# Shaping a minibinder against 7,8-dihydroneopterin aldolase

The binder covered a surface of Bacteroidales 7,8-dihydroneopterin aldolase made of a short helix, neighbouring strands and a long loop. This surface offered hydrophobic side chains, exposed backbone and scattered charges. All structures and outcomes described here were computed predictions, unverified by measurement.

Target sequence: MAMTTKIEVNGLRMQGYHGVFAQETRVGNLFSYDVEVIVPWLDAAGSDDISLTVSYADIVDVVREVNAEPSRLLEHLALRLRQALLGRFGEIEGGRVRVAKLTPPVAGSEMDSAAVVIEW

Starting binder, 74 residues: GSKEIIPISPEEKENQVYSLRQLIKYAFRENLSPAEVRYVLNGFQELADEFANDALAEVVARLTVKAEEYEAAQ

Backbone model:
């Protein structure tokens, strides 16, 4: 059985301006990103050569770039993140992205977050 | 153009108040900087003026006092 590598960035938090309400686009909200990418086993793990693997630092950069452009829907934000990861890293065999709004503007409801998950 | 009060529904006004309370609650829970807290409060004051949201303005005023206490404790 060929080995695969799962690379995760979990709980990456940053301010973003995604949403449709005025407070969301003007003041913003706090977002949390979880990213999981599945790549084939790479000689980087055996050779300690960073040029041969997907770096979690590169994943963080992709998330920052995607987060910097506002989206109206969390579903669209999640799709943009998936597409950006696939465009940046050709070796991805599968993955999962979770985008969460930590301060959703739903009056009368107490919740820790509202989130969208895309798996492929 | 001229300054314009943008009408929003009572439900949207309530959502603005809720959003402010949640952001400040999160900021204190996660120990965000006083500058981050002030940014939020200033932004919501602008919204209160723009949308004539008196309830929001009242909450901003109350939380501004709490934010000053938070800053003094740093």
């Amino acid at each position: 059985m060929a080995m695969t590598t799962k690379i995760e960035v979990n709980g990456l938090r940053m301010q973003g301006y995604h949403g449709v309400f005025a407070q969301e686009t003007r003041v913003g909200n706090l977002f949390s990103y979880d990213v999981e990418v599945i790549v084939p086993w790479l000689d980087a793990a055996g050779s300690d050569d960073i040029s041969l693997t997907v770096s979690y630092a590169d994943i963080v950069d992709v998330v920052r770039e995607v987060n910097a452009e506002p989206s109206r829907l969390l579903e669209h934000l999640a799709l943009r993140l998936r597409q950006a990861l696939l465009g940046r890293f050709g070796e991805i065999e599968g993955g999962r992205v979770r985008v969460a709004k930590l301060t959703p503007p739903v009056a009368g409801s107490e919740m820790d977050s509202a989130a969208v998950v895309i798996e492929w | 153009g001229s300054k314009e009060i943008i009408p929003i529904s009572p439900e949207e006004k309530e959502n603005q108040v809720y959003s402010l309370r949640q952001l400040i609650k999160y900021a204190f829970r996660e120990n965000l900087s006083p500058a981050e807290v002030r940014y939020v409060l200033n932004g919501f004051q602008e919204l209160a003026d723009e949308f004539a949201n008196d309830a929001l303005a009242e909450v901003v005023a109350r939380l501004t006092v709490k934010a000053e206490e938070y800053e003094a404790a740093q």

The binder's first helix lay along the target loop from Thr103 to Asp112, while its second faced the target helix bearing Ala22, Gln23, Arg26 and Val27. Each candidate was made from, and compared with, the best design so far, called the reference.

## Candidate 1

Per the model, changing Lys25 to Arg in the first helix moved binding neither up nor down. Lysine had no stable target contact, whereas arginine formed a salt bridge with target Glu110. Exposed ion pairs often gain little over hydration, which may explain the tie. The reference stood.

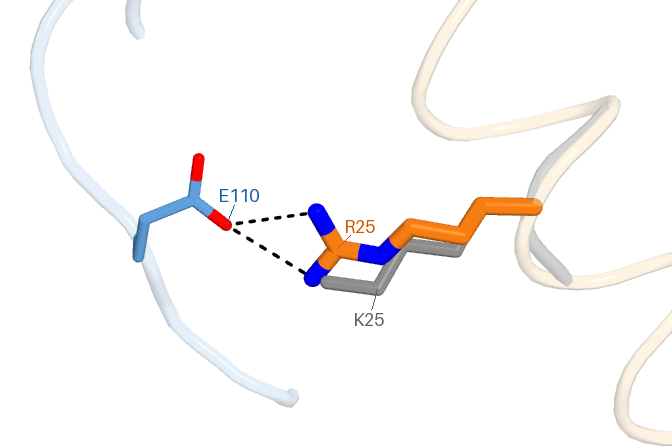
Lys25 to Arg beside target Glu110, with the old side chain gray, the new one orange and the target blue. The close-ups each come from a single predicted structure, whose polar contacts are dashed; some don't hold up in repeat predictions, and the text doesn't count them.

## Candidate 2

Carrying Val40 to Asp in its second helix, the binder was predicted to attach less firmly. Valine had rested against target Val27, while the aspartate variant could not be placed reliably. A charge was probably costly beside that hydrophobic side chain, and valine was retained.

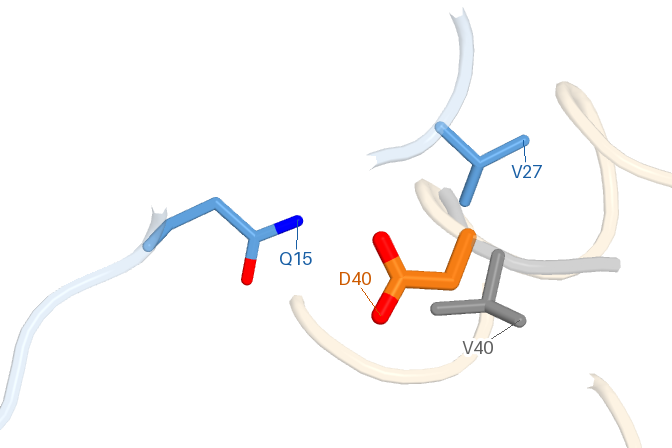
Val40 to Asp, with target Gln15 and Val27.

## Candidate 3

What happened to predicted binding with Leu23 to Gln, in the first helix, was that it rose. Leucine had leaned on target Thr103; glutamine instead hydrogen-bonded to target Asn29 and the Gly28 backbone, suggesting that an amide suited this polar spot. Binder Tyr39 also gained a hydrogen bond to the target's Val27 backbone, although binder Val40 lost its packing on that residue. This became the reference.

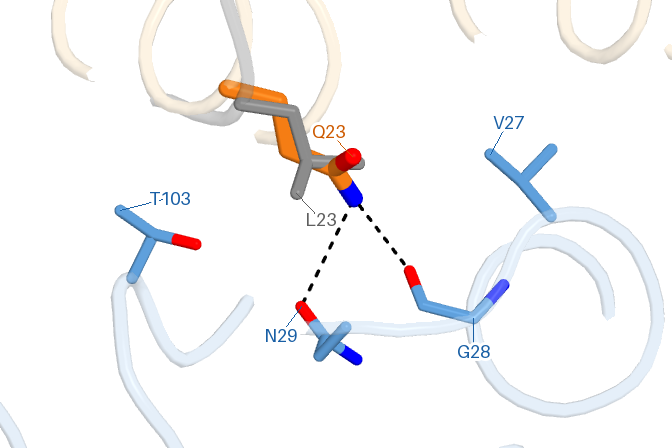
Leu23 to Gln, with target Gly28, Asn29 and Thr103.

## Candidate 4

Once Tyr18 to Phe was made in the first helix, recognition of the target was expected to improve greatly. Both rings lay against target Val106 and Ala107. Removing the hydroxyl sacrificed a hydrogen bond to the target's Ser109 backbone but extended packing to Gly108 and Ser109, and binder Gln22 now met target Glu110. The plain ring may have fitted the loop better with no polar group to accommodate. The change was carried forward.

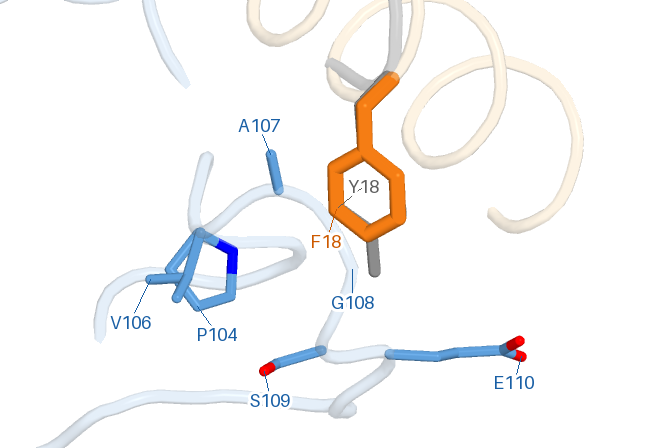
Tyr18 to Phe, with target Pro104 and Val106 through Glu110.

## Candidate 5

Together, Asn15 to Arg, Gln23 to Ala, Leu47 to Phe and Glu50 to Gly appeared highly detrimental to modelled binding. In the reference, binder Asn15 and Gln23 hydrogen-bonded to target backbone, Leu47 covered the target helix, and Glu50 paired with target Arg26. The candidate had no trustworthy bound arrangement, and no single change could be blamed. It was discarded.

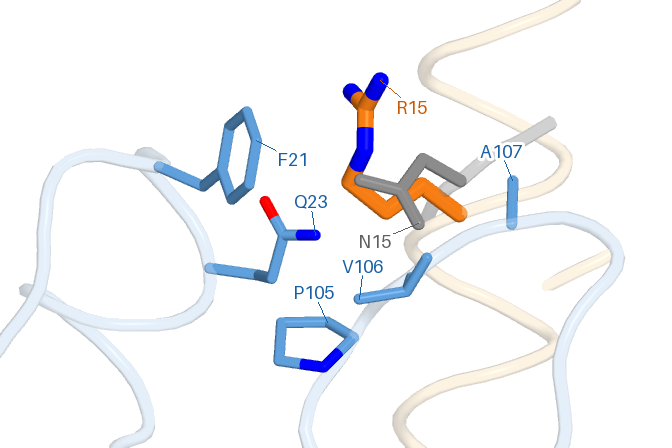
Asn15 to Arg, with target Phe21, Pro105 and Ala107.

## Candidate 6

After Asn15 to Leu, Lys25 to Arg, Tyr26 to Phe and Glu36 to His, computed binding moved upward. Leu15 gave up hydrogen bonds to the target's Pro105 and Ala107 backbone, kept packing on both, and reached target Phe21, a natural partner for a hydrophobic side chain. Arg25 preserved a salt bridge to target Glu110 that lysine had by then acquired.

Phe26 stayed against target Leu102 and Thr103 but lost tyrosine's hydrogen bond to Arg13 and contact with Leu30. From the second helix, His36 met target Leu30, where glutamate had made no lasting contact. Binder Phe18 exchanged target Val106 and Ala107 for Glu110, and binder Gln22 gained hydrogen bonds to the target's Thr103 and Pro104 backbone. All four changes entered the reference, their separate contributions unresolved.

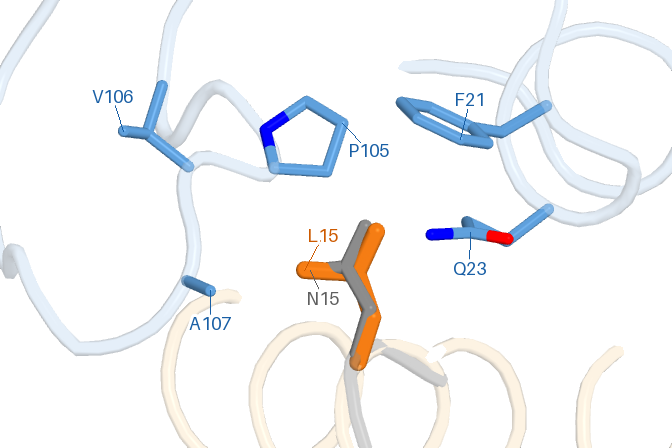
Asn15 to Leu, with target Phe21, Pro105 and Ala107.

## Candidate 7

Carrying Glu46 to Asp in the second helix, the binder was predicted to hold equally firmly. Glutamate had only grazed target Arg26, so the shorter acid, which made no stable contact, probably had little to lose. Glutamate stayed.

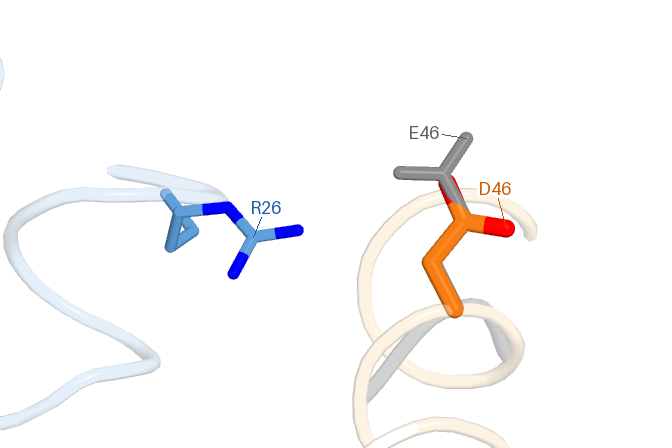
Glu46 to Asp, with target Arg26.

## Candidate 8

With Gln16 to Ile in the first helix, modelled binding stayed put. Glutamine brushed target Ala22 and Gln23, and isoleucine only the latter, suggesting a position too peripheral for polarity to matter. The reference was unchanged.

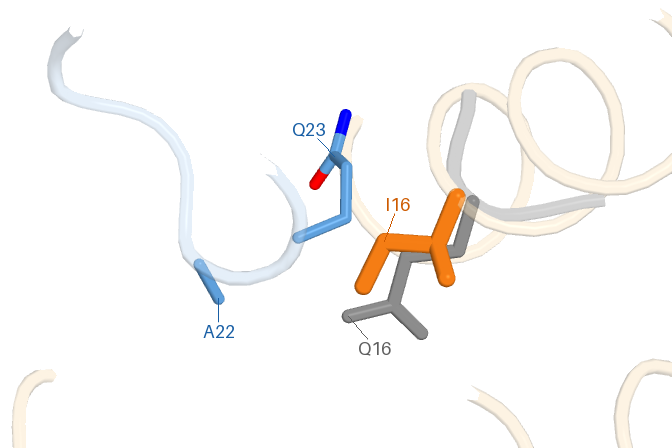
Gln16 to Ile, with target Ala22 and Gln23.

## Candidate 9

When Glu50 to Asp was made in the second helix, predicted recognition continued unaltered. Either acid formed a salt bridge with target Arg26, whose flexibility presumably absorbed the difference in length. Glutamate was kept.

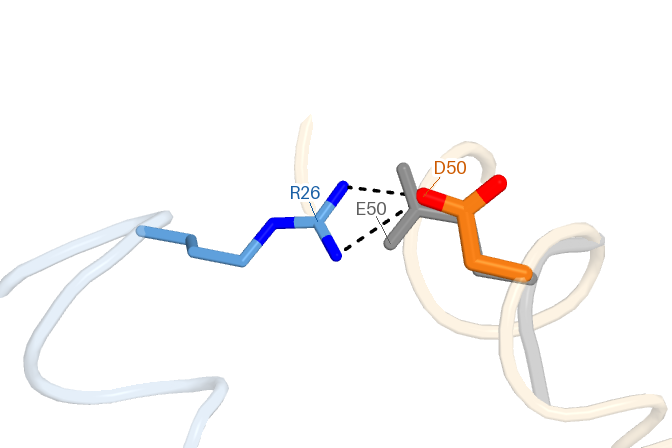
Glu50 to Asp, with target Arg26.

## Candidate 10

Tyr39 to His, in the second helix, appeared inconsequential for computed binding. Histidine kept the hydrogen bond to the target's Val27 backbone, lost the packing there, and bonded to target Gln15 instead of Tyr17. These exchanges may have balanced, and tyrosine remained.

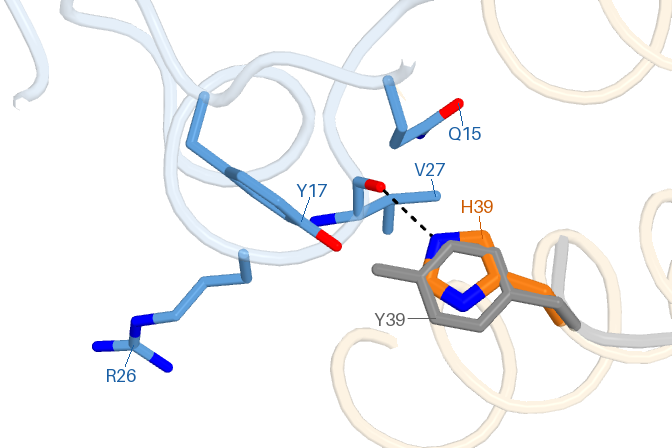
Tyr39 to His, with target Gln15, Tyr17 and Val27.

## Candidate 11

Per the model, Phe51 to Tyr in the second helix left binding about level. Both rings rested on target Ala22, and the added hydroxyl found no target partner. The change was not adopted.

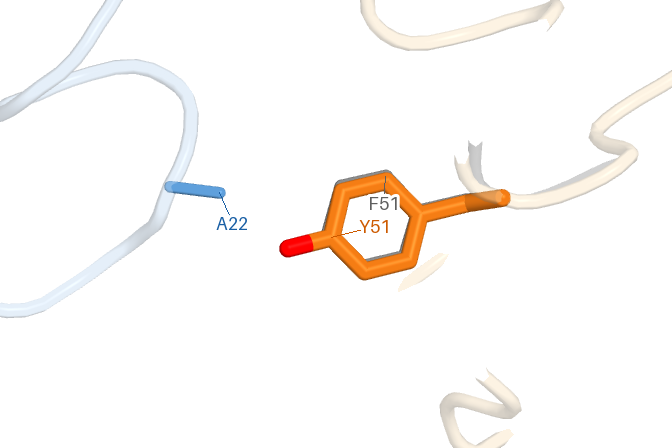
Phe51 to Tyr, with target Ala22.

## Candidate 12

Carrying Gln16 to Ala, Gln22 to Arg, Arg29 to Tyr and Leu47 to Phe, the binder was expected to attach far less firmly. Arg22 kept glutamine's hydrogen bond to the target backbone at Met111 but lost those at Thr103 and Pro104. Tyr29 forfeited the salt bridge to target Asp112. Ala16 stayed marginal, and Phe47 retained leucine's partners. The polar losses were plausible causes, though not isolated, and binder Phe18, Ser19 and His36 also lost packing. The reference stood.

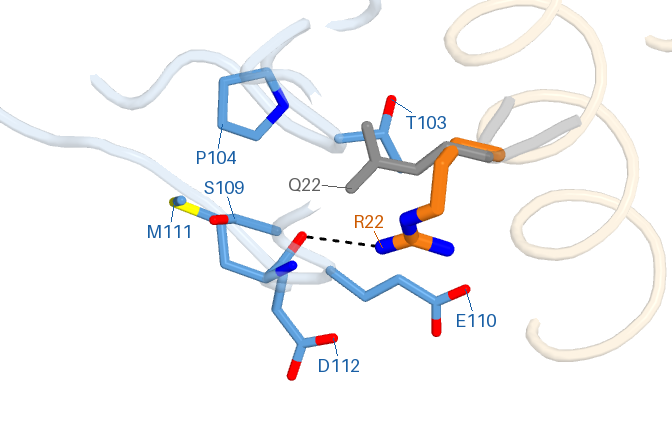
Gln22 to Arg, with target Thr103, Pro104 and Met111.

## Candidate 13

What happened with Leu32 to Ser, Tyr39 to Glu, Leu47 to Arg and Phe51 to Trp was that predicted binding fell sharply. Ser32, in a loop, lost only glancing contacts, while Glu39 lost all of tyrosine's. Arg47 hydrogen-bonded to the target's Arg26 backbone but brought two positive charges close together. Trp51 spread from target Ala22 onto Arg26 and Val27. Repulsion may have contributed, as may contacts lost by binder Ser19 and His36. None of the changes was kept.

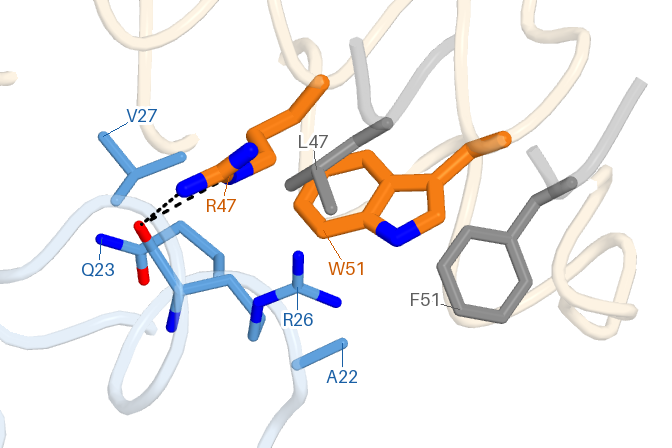
Leu47 to Arg and Phe51 to Trp, with target Ala22, Arg26 and Val27.

## Candidate 14

Once Leu15 to Ala was made in the first helix, modelled recognition deteriorated. Leucine had nestled against target Phe21, Pro105 and Ala107, whereas alanine merely skimmed target Gln23 and Ala107. Binder Ser19 and Gln22 also lost contacts, although Phe18 regained some. A methyl group seemed too small for this hydrophobic patch, and leucine stayed.

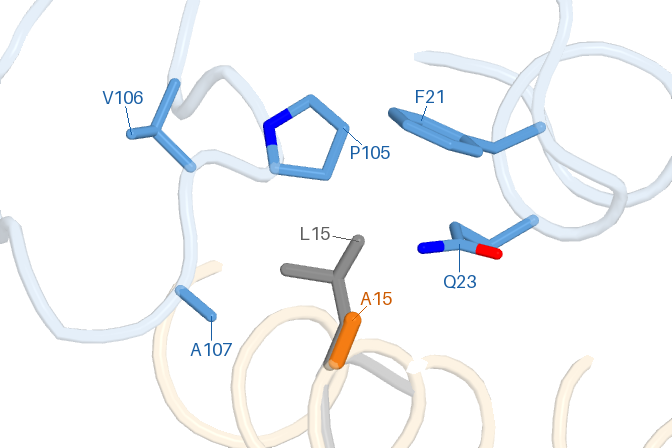
Leu15 to Ala, with target Phe21, Pro105 and Ala107.

## Candidate 15

Tyr39 to Leu appeared neutral for predicted binding. Leucine lost the hydrogen bonds to target Tyr17 and the Val27 backbone, and scarcely reached target Gln15 and Val27. The contacts did not explain this tolerance. The reference kept tyrosine.

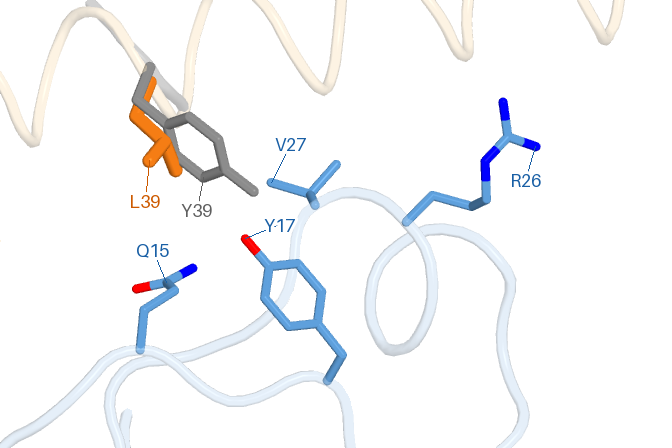
Tyr39 to Leu, with target Gln15, Tyr17 and Val27.

## Candidate 16

After Leu15 to Thr, Arg29 to Leu, His36 to Glu and Val40 to Thr, computed binding moved downward. Thr15 retained only target Pro105, Leu29 could not pair with target Asp112, and Glu36 left target Leu30. Thr40, like valine, hardly met target Val27. Several losses may have added up, and the candidate was set aside.

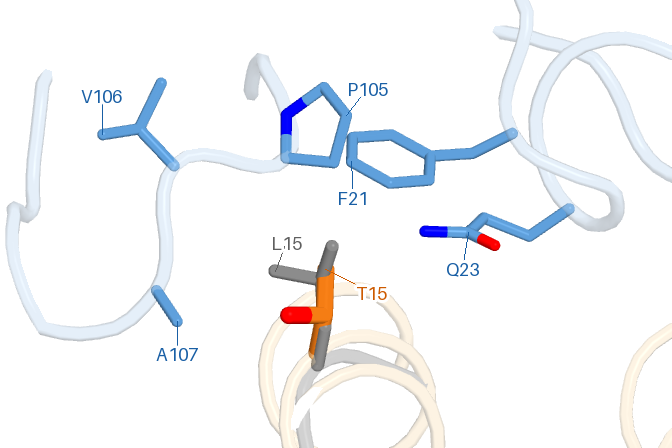
Leu15 to Thr, with target Phe21, Pro105 and Ala107.

## The final design and what the target favored

Candidate 6 was the best design, with far better predicted binding than the start. It carried Asn15 to Leu, Tyr18 to Phe, Leu23 to Gln, Lys25 to Arg, Tyr26 to Phe and Glu36 to His.

Final sequence: GSKEIIPISPEEKELQVFSLRQQIRFAFRENLSPAHVRYVLNGFQELADEFANDALAEVVARLTVKAEEYEAAQ

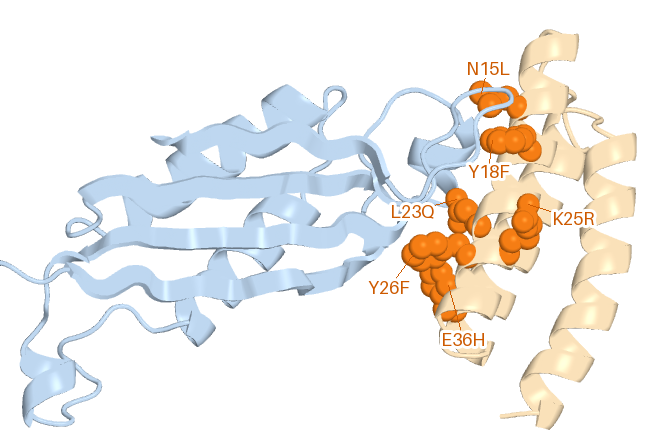
The final complex, with the target pale blue, the binder pale orange and side chains that differ from the start as orange spheres.

In the binder's first helix, the predictions favored a sizeable hydrophobic side chain at 15, phenylalanine over tyrosine at 18, and a hydrogen-bonding amide at 23, each supported by a single change. Less directly, they favored Gln22 against the target loop's backbone and Arg29 opposite target Asp112.

In the second helix, they favored a nonpolar face, including Phe44 and Leu47, against the target helix. Either acid served at 50, as did phenylalanine or tyrosine at 51, and position 39 accepted histidine or leucine. They argued against aspartate at 40 and against shrinking Leu15 to alanine. Replacing Leu47 also looked risky, notably with a positive charge beside target Arg26, although it was only ever changed alongside other residues.